# Fitting a minibinder to the helices of GrpE

This site on GrpE, the bacterial nucleotide exchange factor for DnaK, poses a mixed chemical problem. Its helices display a nonpolar strip bordered by arginines and acidic residues, so a partner meets oily and charged groups side by side.

Target sequence: MKKDKIKNKEIVAELKGQLARALADYDNLRKRTEEERQALYKYSSQRIIARFLPLFDMFEAAQNHINDSGLAIAIKECRDLLKEEGVNEIQAGEGEQFDENTQDVVEVVEGGQKGKIKEVVLKGYKYSDGYIIRHAKVKVYGGLTEKQKDENIKKEEKNNG

Starting minibinder, 89 residues: GKPFDEEEFERVKEDIKNAETLEELVSALVEGLRIIDPSSNEPIKELVEALTELGGDFSDKTAFIRLVRLMGKMILFLLEKAKKEEEEE

Co-folded model of the target and the binder:
């Protein structure tokens, strides 16, 4: 009687332990599966947005020429949709300092103030968490060349002499 | 000739409005862009390839469909502008 009761108690404890392990394993698998699903969603959205942006650039360029009020509204709706998806334009503007983390140089223009943006050729976009979908493409000033620096030195020497 | 086919314009407009699948909508957008600017085919081809590669497993399908429908609106405005310029000449 007591020996049978003790043996049954040990069997029940063993089964409870196996059940607890199985439930923990199931919960860990569930969590991992959800994390993988969220990563796949983000990856898919990034690819689609990255391929959409060149077309959006074309529509914005067309609007700069035709200046149609209906097209302007549609473009704004598209910007609002991108914002709802957590996509924001990368900060880049004429006269601002070049930022290699968010921008790519497509041309270095001789003269000017070295490292300053001359022109934004293509808008860049990033997620709100900082992940970059597409770098902005900019033209930057390269500063004075060695020839231009030598000419300025000679000019200063002539004025002082 | 007729560089702007009004019958084709109305068909593309209806196809964009009535598209029930992503494939139908993208196909209509390709037709619309070909009318407006034939040189713009490459960017649309890249988008179509991305859509095809991802298949039907999008959990974000609703937002993406809204994006492509906004492209349709923009194409329709460009088509209307092109039609007005043709008539003025």
């Amino acid at each position: 009687m007591k020996k049978d009761k003790i043996k049954n108690k040990e069997i029940v404890a063993e089964l409870k332990g196996q059940l607890a392990r199985a439930l923990a394993d199931y919960d860990n698998l569930r969590k991992r599966t959800e994390e993988e699903r969220q990563a796949l969603y983000k990856y898919s959205s990034q690819r689609i947005i990255a391929r959409f942006l060149p077309l959006f650039d074309m529509f914005e360029a067309a609007q700069n020429h035709i200046n149609d009020s209906g097209l302007a509204i549609a473009i704004k709706e598209c910007r609002d949709l991108l914002k709802e998806e957590g996509v924001n334009e990368i900060q880049a503007g004429e006269g601002e300092q070049f930022d290699e983390n968010t921008q790519d140089v497509v041309e270095v223009v001789e003269g000017g103030q070295k490292g300053k943006i001359k022109e934004v050729v293509l808008k860049g976009y990033k997620y709100s968490d900082g992940y970059i979908i597409r770098h902005a493409k900019v033209k930057v000033y390269g500063g004075l060349t060695e020839k231009q620096k030598d000419e300025n030195i000679k000019k200063e020497e002539k004025n002082n002499g | 000739g007729k560089p702007f086919d009004e019958e084709e314009f109305e068909r593309v407009k209806e196809d964009i409005k009535n598209a029930e699948t992503l494939e139908e909508l993208v196909s209509a957008l390709v037709e619309g862009l070909r009318i407006i600017d034939p040189s713009s085919n490459e960017p649309i081809k890249e988008l179509v390839e991305a859509l095809t590669e991802l298949g039907g497993d999008f959990s974000d399908k609703t937002a993406f469909i809204r994006l492509v429908r906004l492209m349709g609106k923009m194409i329709l405005f460009l088509l209307e502008k092109a039609k007005k310029e043709e008539e003025e000449e």

The binder faces the site mainly with helices 3 and 4. All structures and binding outcomes here are computed predictions, not measurements. Each candidate is made from, and compared with, the best design so far, called the working design. Its changes carry forward only if it improves on that design.

## Candidate 1: p.Pro43Leu + p.Ala50Asp + p.Leu67Trp

On binder helix 3, Pro43 touches target Leu55, and Ala50 grazes target Arg47 and Arg51. On helix 4, Leu67 meets target Phe52 and Leu81. How do leucine, aspartate and tryptophan fare in their places?

Result: The candidate is a poorer predicted binder, with no reliable placement on GrpE. Tryptophan may be too bulky, but the effects of the changes cannot be separated.

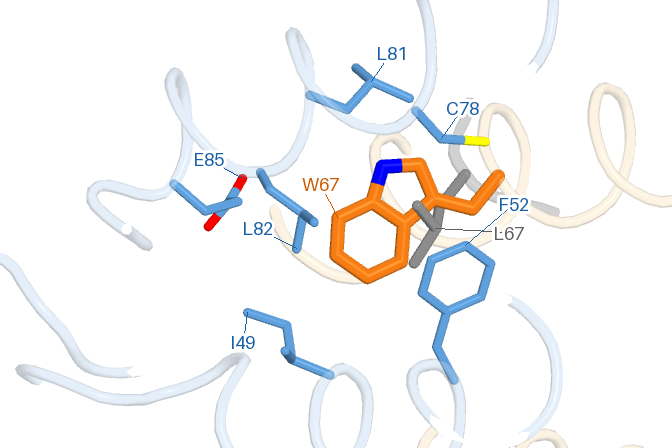
The p.Leu67Trp change, with the old side chain in gray, the new in orange, and target residues including Phe52 and Leu81 in blue. These views use one predicted model apiece and draw its polar contacts as dashes; only those that persist from model to model count as bonds in the text.

## Candidate 2: p.Phe77Ile

Phe77, on binder helix 4, lies against target Gly70 and Leu71. What happens when its ring gives way to a branched aliphatic group?

Result: This is a far better predicted binder and becomes the working design. Ile77 keeps those neighbours and adds target loop residue Asp68. Its compact shape probably fits this junction of loop and helix more closely.

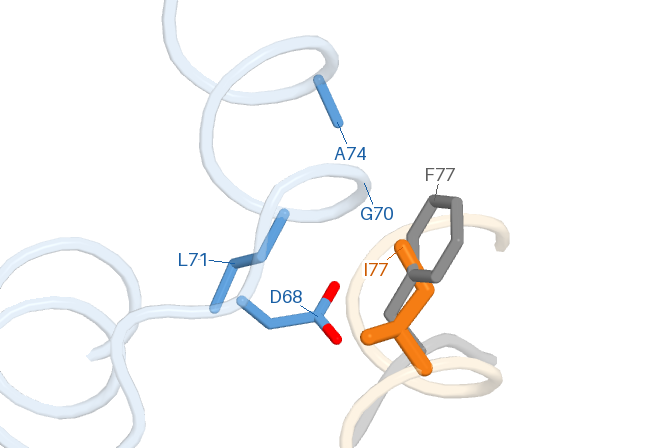
The p.Phe77Ile change beside target Asp68, Gly70, Leu71 and Ala74.

## Candidate 3: p.Pro43Ala + p.Leu47Phe + p.Met74Leu

Binder Pro43 touches target Leu55, while Leu47 on helix 3 meets target Ile48 and Arg51. Met74 on helix 4 sits among target Phe59, Leu71, Ala74, Ile75 and Cys78. Do these nonpolar exchanges matter?

Result: Predicted binding is about the same, so the working design stays. Ala43 keeps its contact, Phe47 adds target Phe52 and Leu55, and Leu74 loses target Ile75 and Cys78. Gains and losses may cancel.

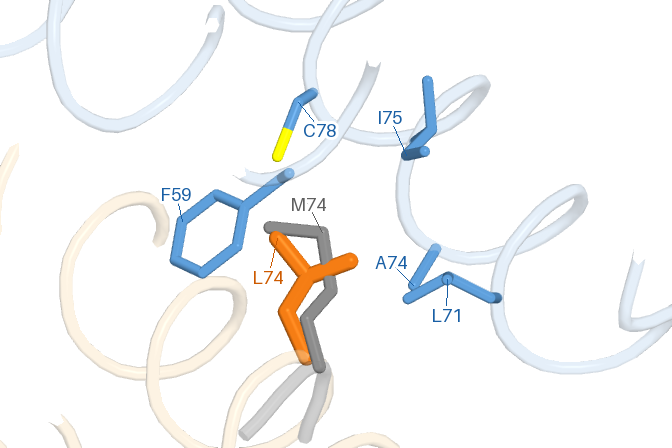
The p.Met74Leu change among target Phe59, Leu71, Ala74, Ile75 and Cys78.

## Candidate 4: p.Leu33Tyr + p.Leu67Phe + p.Lys73Ala

Leu33 on binder helix 2 only brushes target Leu55, Met58 and Phe59. On helix 4, Leu67 meets target Phe52 and Leu81, and Lys73 forms a salt bridge with target Glu77. What follows from adding rings and removing that charge?

Result: A far poorer predicted binder emerges. Tyr33 touches target Met58 and Phe67 adds target Leu82, but the salt bridge disappears and binder Met71 loses target Phe52. Either the missing charge or disturbed packing could be responsible.

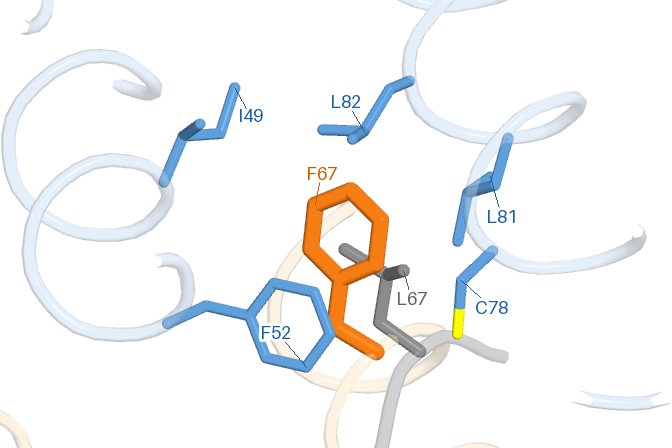
The p.Leu67Phe change near target Phe52, Leu81 and Leu82.

## Candidate 5: p.Leu54Gly + p.Phe58Arg + p.Leu78Phe

Leu54 on binder helix 3 rests against target Ser44 and Ile48. On helix 4, Phe58 touches target Tyr41, and Leu78 meets target Phe59 and Ala62. What does replacing them do?

Result: The candidate is a far poorer predicted binder. Gly54 and Arg58 make no lasting contact, and Phe78 retains only target Ala62. Lost nonpolar coverage is a likely cause, and glycine may also loosen its helix.

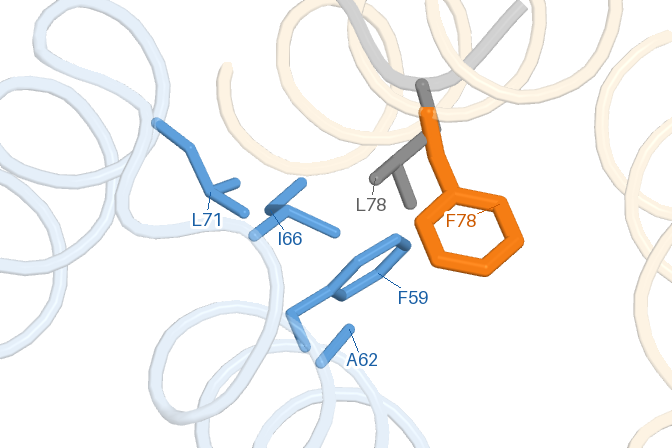
The p.Leu78Phe change with target Phe59, Ala62, Ile66 and Leu71.

## Candidate 6: p.Asp37Ile + p.Pro43Leu + p.Lys81Met

Binder loop residue Asp37 skims target Met58, Pro43 touches target Leu55, and Lys81 on helix 4 meets target Ile66. What is the effect of making these positions greasier?

Result: This makes a far poorer predicted binder, whose position on GrpE is uncertain. No contacts are available to explain it. The p.Pro43Leu change also appears in candidate 1, which makes it a suspect without isolating it.

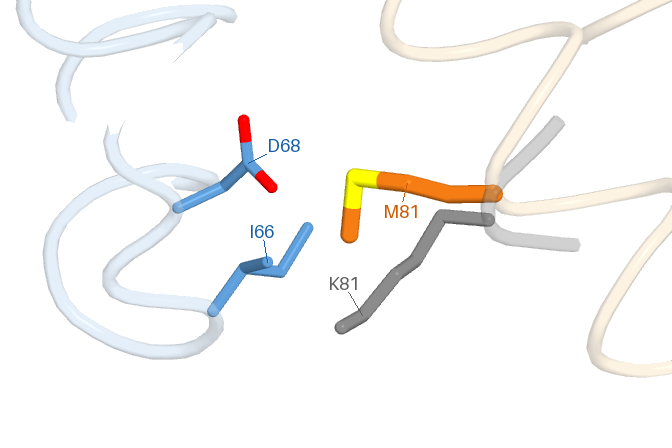
The p.Lys81Met change beside target Ile66 and Asp68.

## Candidate 7: p.Leu47Gln

Binder Leu47 lies against target Ile48 and Arg51. How does a polar amide of similar size compare?

Result: Glutamine gives a far poorer predicted binder. It touches target Pro54 and Leu55 instead, and neighbouring contacts along binder helix 3 rearrange. An amide is costly to bury without hydrogen-bond partners, which may explain the shift.

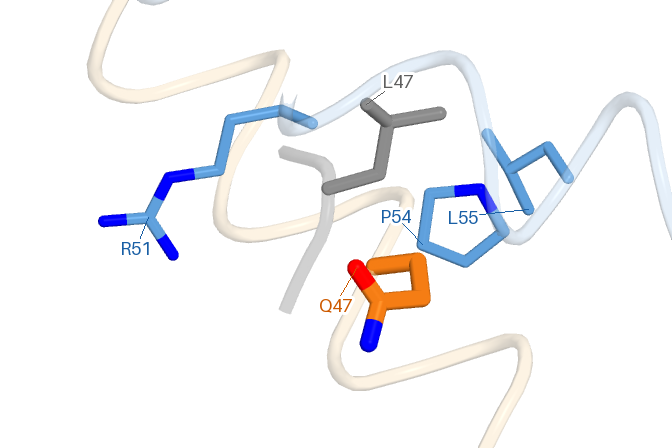
The p.Leu47Gln change near target Arg51, Pro54 and Leu55, with the old binder overlaid on the new pose.

## Candidate 8: p.Leu47Asp + p.Phe64Val + p.Lys81Trp

Binder Leu47 meets target Ile48 and Arg51, Phe64 on helix 4 covers target Ser45, Ile48 and Ile49, and Lys81 touches target Ile66. What do an acid, a smaller branch and a large ring bring?

Result: They yield a far poorer predicted binder with no dependable bound arrangement. Burying Asp47 is plausibly costly, given the glutamine result, though the other changes may contribute.

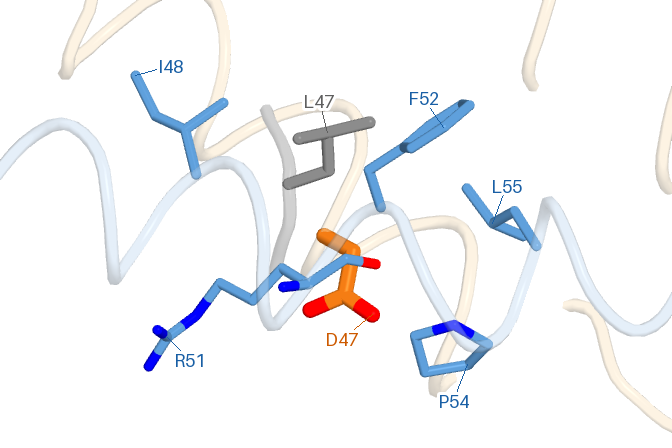
The p.Leu47Asp change near target Ile48, Arg51, Phe52 and Leu55, with the variant overlaid on the earlier design's pose.

## Candidate 9: p.Leu47Thr + p.Phe64Asp + p.Leu67Arg

Binder Leu47 and Phe64 both touch target Ile48, while Leu67 meets target Phe52 and Leu81. How does the site respond to polar and charged replacements?

Result: The candidate is a far poorer predicted binder and cannot be placed with confidence. The new groups probably give up water for little return on this nonpolar surface, although no single change can be blamed.

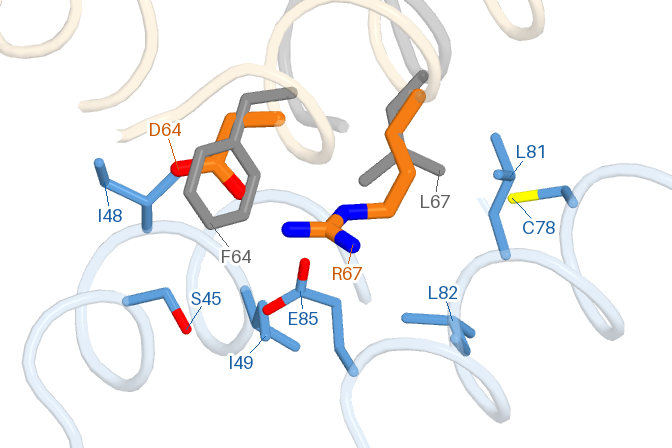
The p.Leu67Arg + p.Phe64Asp changes near target Ile48, Ile49, Leu81 and Glu85.

## Candidate 10: p.Met74Ala

Binder Met74 reaches among target Phe59, Leu71, Ala74, Ile75 and Cys78. What happens when it shrinks to a methyl group?

Result: Trimming it produces a far poorer predicted binder. The new alanine touches only target Phe59, and binder Leu78 loses target Ala62. The short side chain probably leaves a nonpolar hollow unfilled.

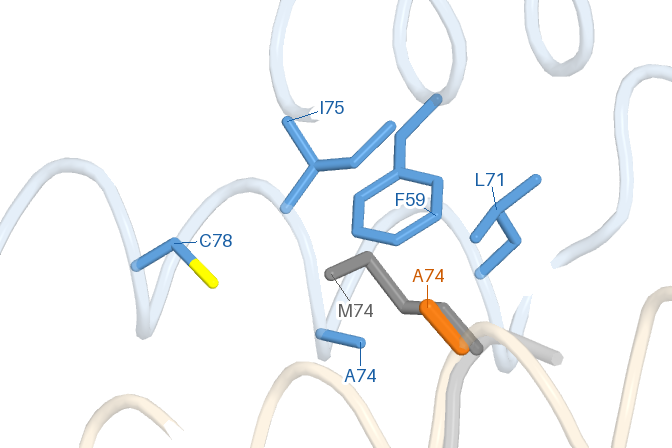
The p.Met74Ala change among target Phe59, Leu71, Ala74, Ile75 and Cys78.

## Candidate 11: p.Ile77Ala

Binder Ile77 contacts target Asp68, Gly70 and Leu71. How does alanine fare here?

Result: It is a poorer predicted binder. Ala77 retains only target Leu71, suggesting that a methyl group is too small to span the junction.

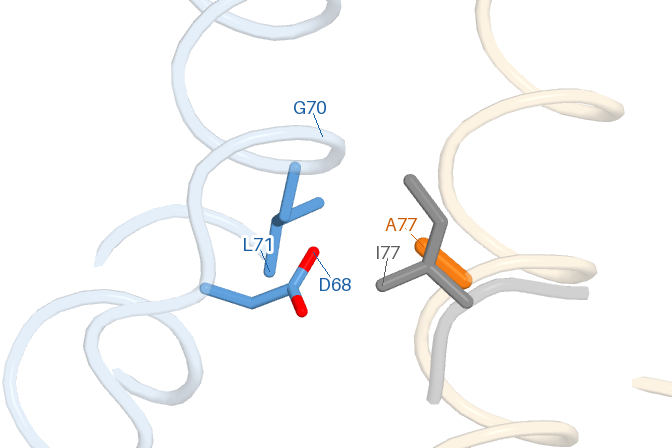
The p.Ile77Ala change beside target Asp68, Gly70 and Leu71.

## Candidate 12: p.Leu67Met + p.Met74Phe + p.Leu78Thr

Along binder helix 4, Leu67 meets target Phe52 and Leu81, Met74 fills the hollow by target Phe59 and Leu71, and Leu78 touches target Phe59 and Ala62. What does reshaping this face do?

Result: The outcome is a far poorer predicted binder, without a trustworthy docked structure. Rigid Phe74 may crowd the hollow, or small, polar Thr78 may cover too little, but neither is tested alone.

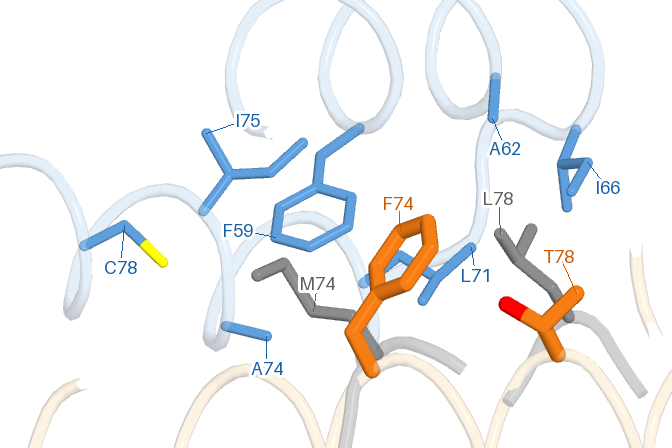
The p.Met74Phe + p.Leu78Thr changes near target Phe59, Ala62, Leu71 and Ile75.

## Candidate 13: p.Ala50Arg

In the working design, Ala50 on helix 3 sits against target Ile48. What does a long, positive side chain do there?

Result: Arginine makes a far poorer predicted binder. It lies against target Arg51, bringing like charges together, while binder Pro43 loses target Leu55. Crowding at this close approach, perhaps with repulsion, is a likely reason.

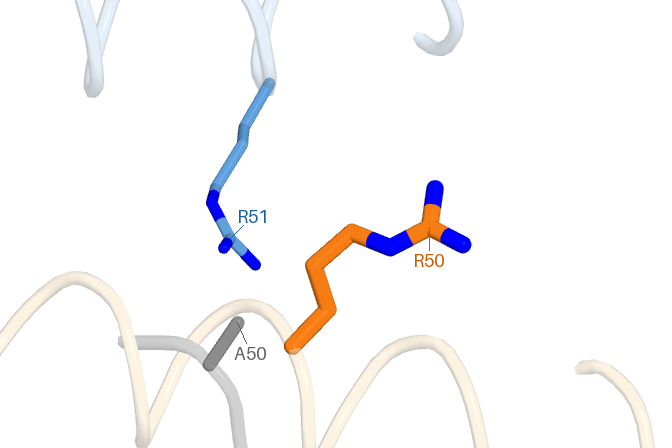
The p.Ala50Arg change beside target Arg51, with the old binder overlaid on the new pose.

## Candidate 14: p.Glu46Arg + p.Phe58Ala + p.Lys81Gln

Glu46 on binder helix 3 touches target Arg51, Phe58 meets target Tyr41, and Lys81 rests on target Ile66. What comes of reversing one charge, removing a ring and neutralizing another charge?

Result: This is a better predicted binder and becomes the working design. Arg46 makes a hydrogen bond involving the backbone with target Arg51, despite their like charges, and binder Glu49 gains a salt bridge to the same residue. Ala58 has no stable contact, but binder Phe64 picks up target Tyr41, and Gln81 keeps target Ile66. The new polar interactions may outweigh repulsion, though credit belongs to the set.

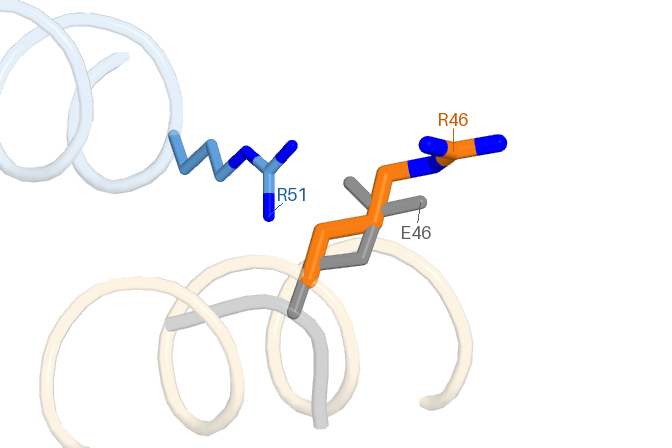
The p.Glu46Arg change beside target Arg51.

## Candidate 15: p.Asp37Tyr

Binder loop residue Asp37 now rests against target Met58. How does an aromatic side chain compare?

Result: Tyrosine gives a poorer predicted binder. It still touches target Met58, but binder Pro43 loses target Pro54 and Leu55, and binder Ile44 also loses that leucine. The ring may displace the start of helix 3.

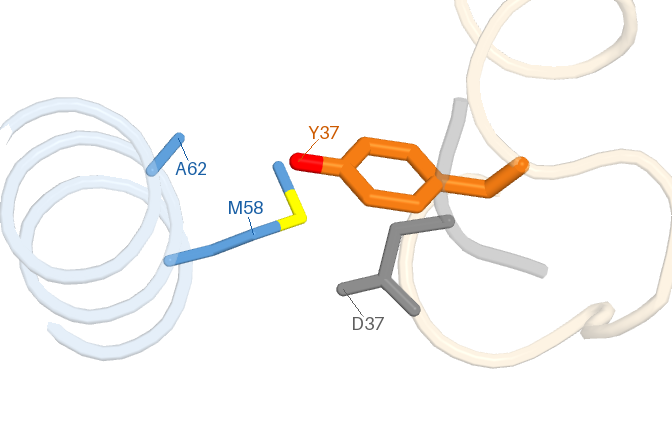
The p.Asp37Tyr change near target Met58 and Ala62.

## Candidate 16: p.Ile77Pro

Binder Ile77 still spans target Asp68, Gly70 and Leu71. What does proline do at this point in helix 4?

Result: The candidate is a poorer predicted binder. Pro77 keeps target Asp68 and Leu71 but loses Gly70, and the salt bridge from binder Glu49 to target Arg51 disappears. Proline lacks a backbone amide hydrogen and may distort the helix.

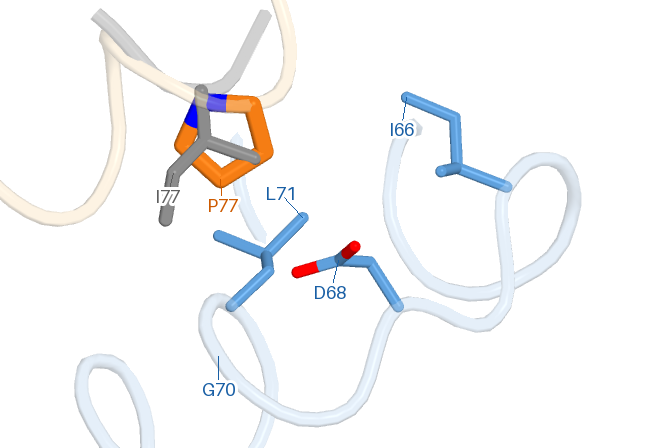
The p.Ile77Pro change near target Ile66, Asp68, Gly70 and Leu71.

## The final design and what GrpE asks of a binder

The best design is candidate 14, carrying p.Glu46Arg + p.Phe58Ala + p.Phe77Ile + p.Lys81Gln. It is a far better predicted binder than the start, with a confidently modelled interface.

Final sequence: GKPFDEEEFERVKEDIKNAETLEELVSALVEGLRIIDPSSNEPIKRLVEALTELGGDASDKTAFIRLVRLMGKMILILLEQAKKEEEEE

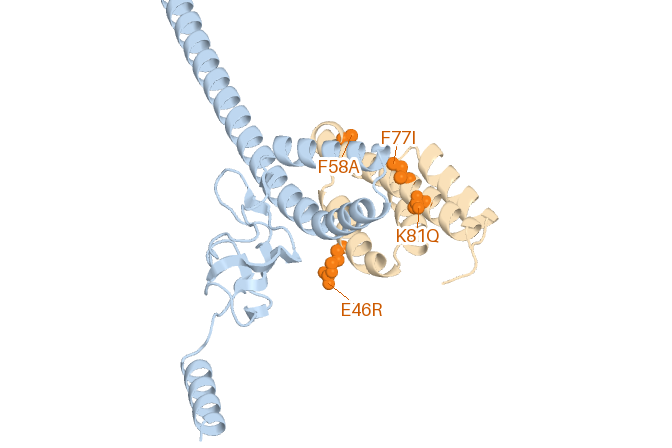
The final complex, with GrpE in pale blue, the binder in pale orange and side chains that differ from the start as orange spheres.

The predictions favor a continuous nonpolar face with carefully sized side chains. The clearest evidence concerns binder positions 47, 74 and 77. Position 47 suits leucine against target Ile48, Phe52 and Leu55, and position 74 suits methionine in the hollow by target Phe59. Phe47 and Leu74 are tolerated in one combination. At position 77, isoleucine outperforms phenylalanine, alanine and proline. Binder Leu54, Phe64, Leu67 and Leu78 complete the face and appear worth keeping, although they are changed only in groups.

Around that face, the favored design pairs binder Glu49, Glu53 and Asp60 with target Arg51, Arg47 and Arg37, respectively, and binder Arg66 and Lys73 with target Glu84 and Glu77. Charge alone is an incomplete guide, since arginine near target Arg51 is accommodated at binder position 46, alongside other changes, but disfavored at 50. The predictions favor keeping alanine at 50 and avoiding polar groups in the nonpolar face, a truncated side chain at 74, tyrosine at 37 and proline at 77.